Mutations in a minibinder against an iron ABC transporter substrate-binding protein

The target was an iron ABC transporter substrate-binding protein from Nostocales, possibly a single domain of it: MGNITFVKENQEVIAADGANLRQKALQNNIDIYKLFGKMMNCGGYGQCGCCVVEVVEGMENLSPRTDAENRLLKKKPENCRLACQTLVNGPVSVVTKP

The starting design was an 85-residue minibinder: DMKFKSFNEFKAFARGMMKYLVKNYVKDPDAFVDRAMDKVLKRMDKDDLDGAMIALDDVMTEEFAGFPEKDLMRRFPEFMKKLLQ

Structure prediction before any mutation:
């Protein structure tokens, strides 16, 4: 168990181990999508790449990157994750809409 | 739901969507869309659909920043309805 800190929103969310980062963000009214992603996100299936977050602390507490993330995030910094593909197993701080 | 079968289909969708959304805010929507699409194509590997949606999302965030987001969000379903007719 650990807090997810959404840095831009200055908000902490409590998450049980295995919590899906996208689901926790949406459940807590954290705006994770930019304009087009708000219009056309894939619903969390890892196909569109619109749920990008930057991990600033706690990368070691996250599930391993998925094949979808490796494919979709190849043009993004290495500390970026897709929230829909990311399970949280401890404290983490993320920046939405990087 | 929206999965593109070809890169040409993606380009046609992206151009049509942006043109519809921007037409009330710029004097030359075609020129605006041409510039925006050029930026999209420069941010992705050639014909790489995996990167296309992320590139489009980033470019639209930048290029549409000066327009009212609530209006764009309200009008997007109108575009989709016309597209599917």

The site combined a hydrophobic helical patch (target L35, F36, M39 and M40) with a basic flank (target K34, R71 and K74 to K76). The binder faced it with helices 1, 3 and 4 and its loops. All structures and binding outcomes described here were computed, and none was measured. Each trial was compared with the reference, the best design up to that point.

1. The mutation F76I altered a helix 4 residue that lay against target M39 and M40. Predicted affinity decreased. Isoleucine reached target L35, F36 and M40 but not M39, and binder L21, L56 and M60 lost hydrophobic contacts. A branched side chain probably filled this space less well than a ring.

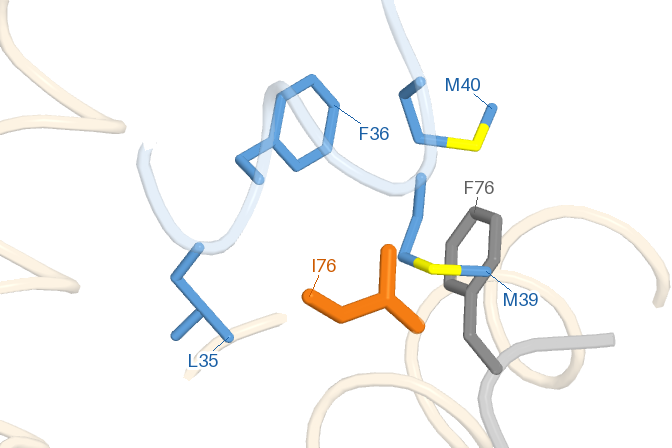
F76I with target L35, F36, M39 and M40, showing the old side chain in gray, the new in orange and target residues in blue. Only one of the repeated predictions is pictured each time, with dashes for its possible hydrogen bonds; only those that persist from model to model count as bonds in the text.

2. In helix 1, F13V replaced a ring touching target F36 and M40. The modelled interaction got weaker. Valine made no lasting contact with the target, probably because it was too short to reach the patch.

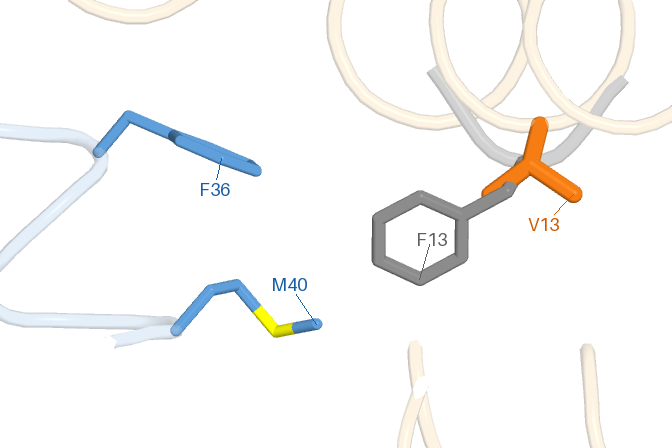
F13V with target F36 and M40.

3. I54V trimmed a helix 3 residue in contact with target G49 and L72. The predicted effect was positive, and this design became the reference. Valine kept only target L72, while binder F13 lost target F36 and binder D57 lost its hydrogen bond to that residue's backbone. These losses do not explain the gain, although space near target G49 may have been tight.

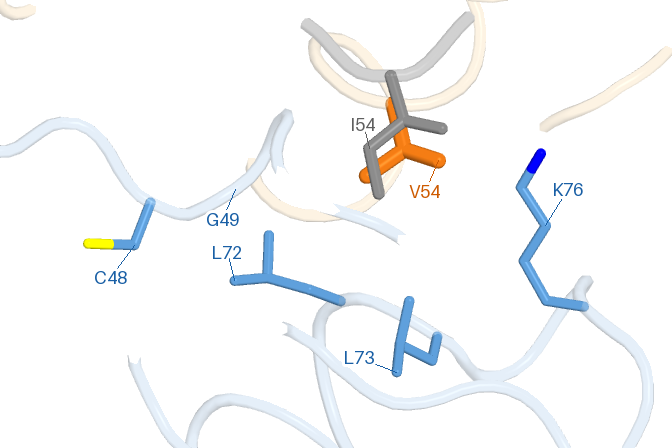
I54V with target C48, G49, L72, L73 and K76.

4. K82E reversed a charge on helix 4, where lysine had no stable target contact. Predicted affinity was essentially unchanged, and the mutation was not kept. Glutamate also made no contact, so the charge was presumably too remote to matter.

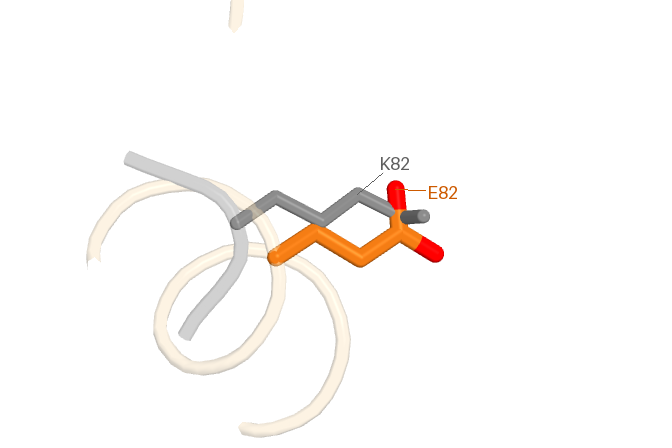
K82E, with no target residue close enough to draw.

5. F67M changed a loop residue that did not engage the target. The modelled interaction stayed about as strong, and the reference stood. Methionine likewise remained outside the interface.

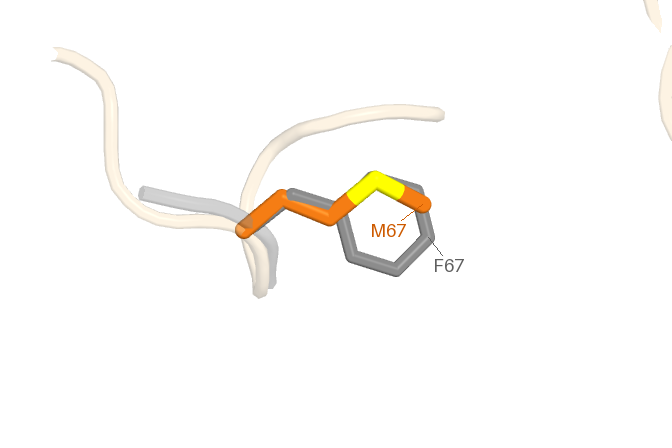
F67M, with no target residue within drawing range.

6. M17Y placed a tyrosine in helix 1, where methionine had rested against target F36. Predicted affinity decreased sharply. Tyrosine touched target F36, M39 and M40, but binder L21 lost target M39. The rigid, polar-tipped ring may have crowded a space suited to a flexible nonpolar chain.

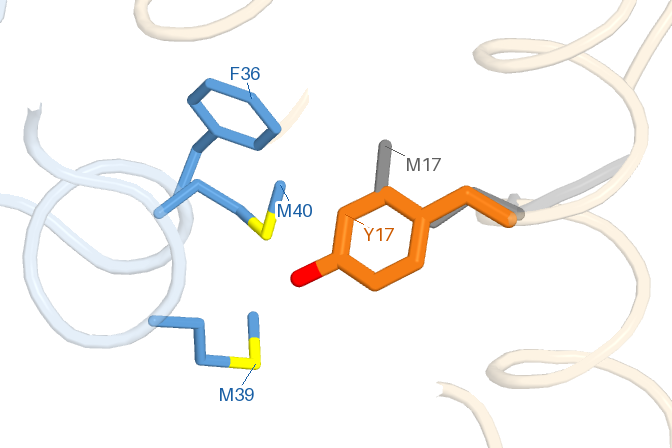
M17Y with target F36, M39 and M40.

7. Further along helix 1, L21F enlarged a residue that met target M39. The mutation was expected to hurt binding. Phenylalanine had the same partner, so the contacts offer no explanation, though the extra bulk may have fitted poorly.

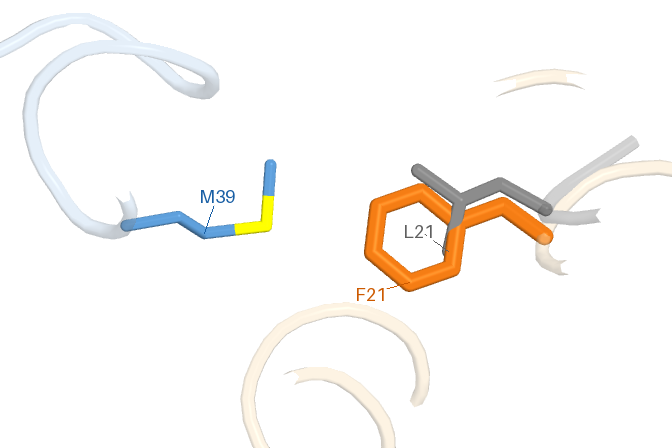
L21F with target M39.

8. F76G removed the helix 4 side chain that covered target M39 and M40. The predicted effect was strongly negative. Glycine only grazed target M39. Binder F13 and D57 recovered their contacts with target F36, and binder M80 reached target M40, but this apparently could not replace the ring. Glycine may also have destabilised the helix.

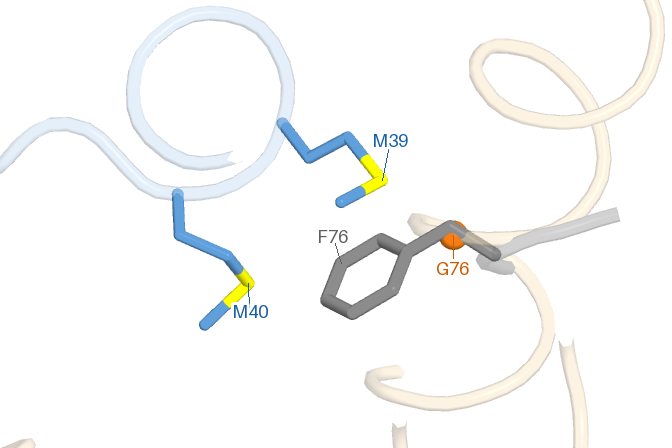
F76G with target M39 and M40.

9. F76I was tried again, now alongside V54, replacing the ring that lay on target M39 and M40. The modelled interaction got much weaker. Isoleucine kept both methionines, but despite some gains elsewhere, binder L21, D45 and V54 lost target M39, K74 and L72, respectively. As in trial 1, the smaller side chain seemed to disturb the surrounding fit.

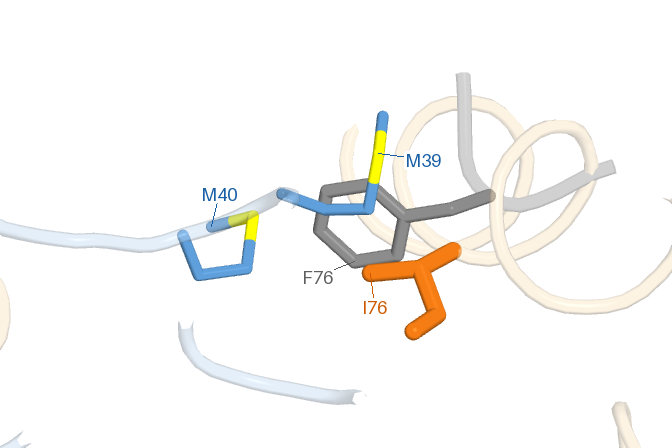
F76I in the V54 design, with target M39 and M40.

10. L56S put a small polar residue in helix 3, where leucine had touched target F36. Predicted affinity increased, and the mutation joined I54V in the reference. Serine still touched target F36, while binder F4, F10 and M73 gained contacts with target M40, F36 and L35, respectively. Removing bulk may have let the patch settle closer against the binder.

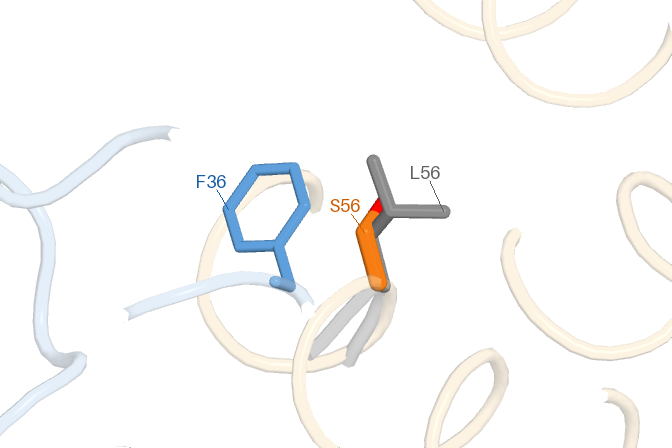
L56S with target F36.

11. V54I restored the original helix 3 residue in place of a valine touching target L72. The predicted effect was negative. Isoleucine again reached target G49 as well as L72. Together with trial 3, this suggested that the additional contact reflected crowding.

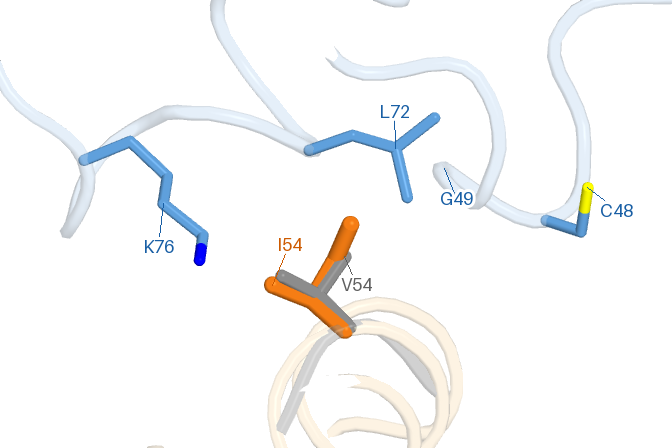
V54I with target C48, G49, L72 and K76.

12. D57E lengthened a helix 3 aspartate that lay against target K34 and F36 and hydrogen-bonded to the backbone of target G37. This was expected to hurt binding. Glutamate touched target K34, F36 and C50 but lost the hydrogen bond. With the charge conserved, the likely cause was a carboxylate displaced from the backbone.

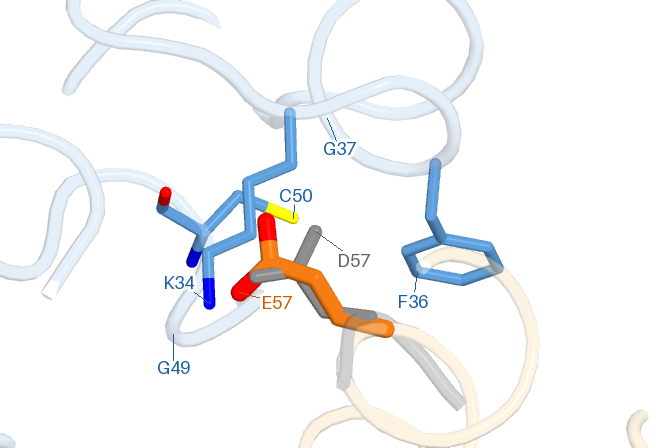
D57E with target K34, F36, G37, G49 and C50.

13. D48V replaced a loop aspartate that formed a salt bridge with target K74. A large decrease in predicted affinity followed. Valine had no persistent target contact. A new backbone hydrogen bond from binder R43 to target K75, and a contact between binder M53 and target F36, apparently could not offset the lost charge pair.

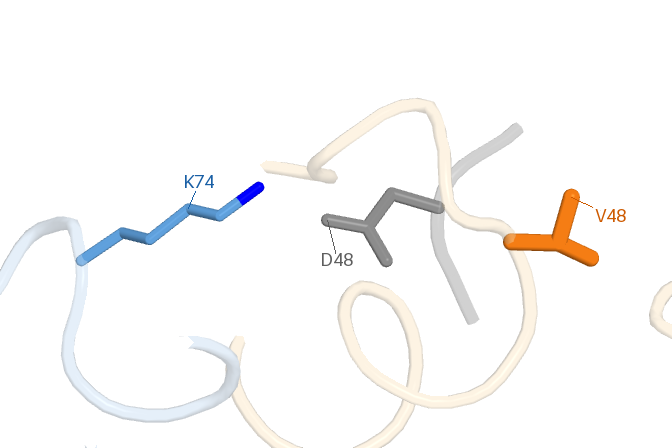
D48V with target K74.

14. T61D introduced an acid in helix 3, where threonine had lain beside target K34. The modelled interaction got stronger, and the mutation was carried into the reference. Aspartate kept the same contact without a defined salt bridge, so general attraction to the lysine was a plausible reason.

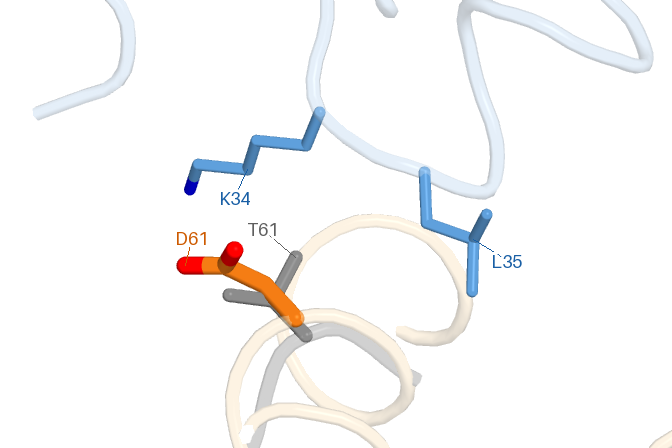
T61D with target K34 and L35.

15. G16A added a methyl group at a helix 1 position without steady target contact. The predicted effect was neutral, and glycine was retained. Alanine generally favours helices, but it added no contact here.

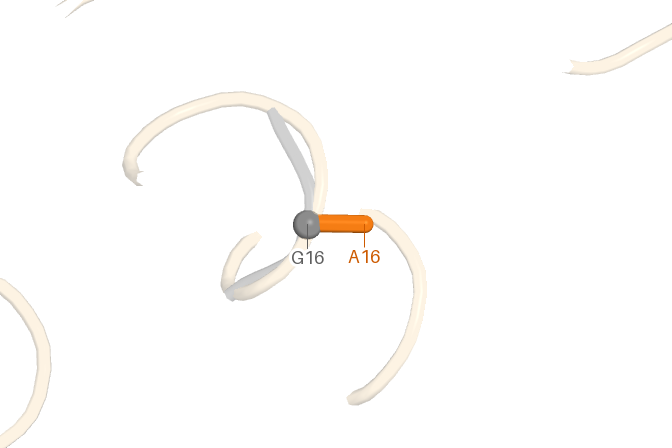
G16A, with no target residue near enough to show.

16. F76W enlarged the helix 4 ring lying against target M39 and M40. Predicted affinity hardly moved, and phenylalanine stayed. Tryptophan kept both contacts, while binder E69 came near the like-charged target D31. Set beside the isoleucine and glycine variants, this suggested that the position needed a large aromatic side chain.

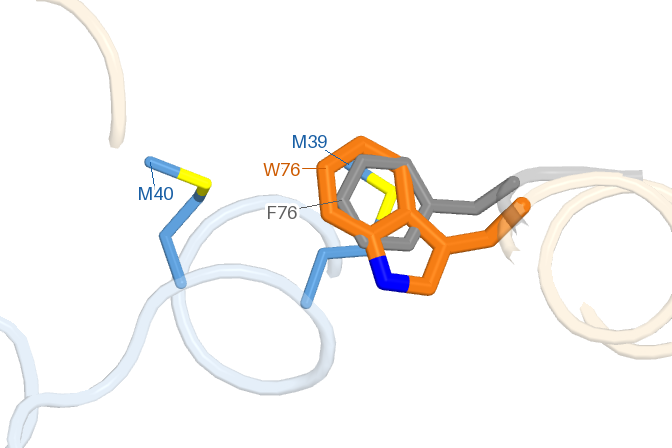
F76W with target M39 and M40.

The best design overall carried I54V, L56S and T61D. Its predicted binding was far better than that of the starting design, and its interface was modelled with confidence. Its sequence was: DMKFKSFNEFKAFARGMMKYLVKNYVKDPDAFVDRAMDKVLKRMDKDDLDGAMVASDDVMDEEFAGFPEKDLMRRFPEFMKKLLQ

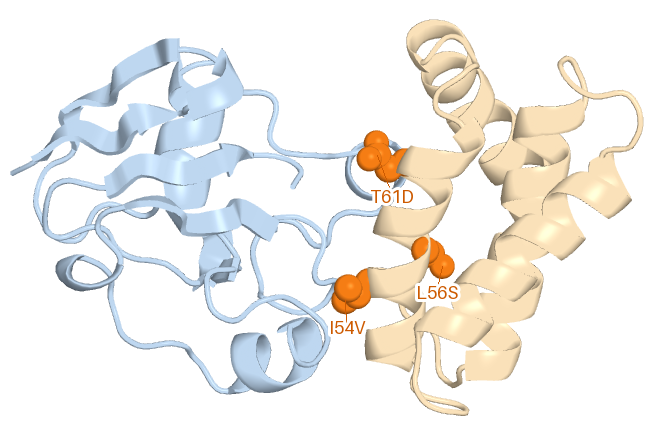
The final complex, with the target in pale blue, the binder in pale orange and side chains that differ from the start as orange spheres.

On the target's hydrophobic patch, the predictions favoured phenylalanine at binder position 13, phenylalanine or tryptophan at 76, methionine at 17 and leucine at 21. Binder M60, F64, L72 and M73 also covered this patch but were not varied. In helix 3, smaller residues were preferred at two positions: valine at 54, near target L72, and serine at 56, beside target F36.

Toward the target's lysines, the predictions favoured aspartate at binder position 48, paired with K74, at 61, beside K34, and at 57, where it also bonded to the G37 backbone. Binder D45, D50, D58 and E69 supplied further, untested salt bridges. The changes to avoid were shrinking the rings at 13 and 76, introducing rings at 17 and 21, lengthening D57 and removing the charge at 48. Mutations away from the interface, at 16, 67 and 82, offered no predicted gain.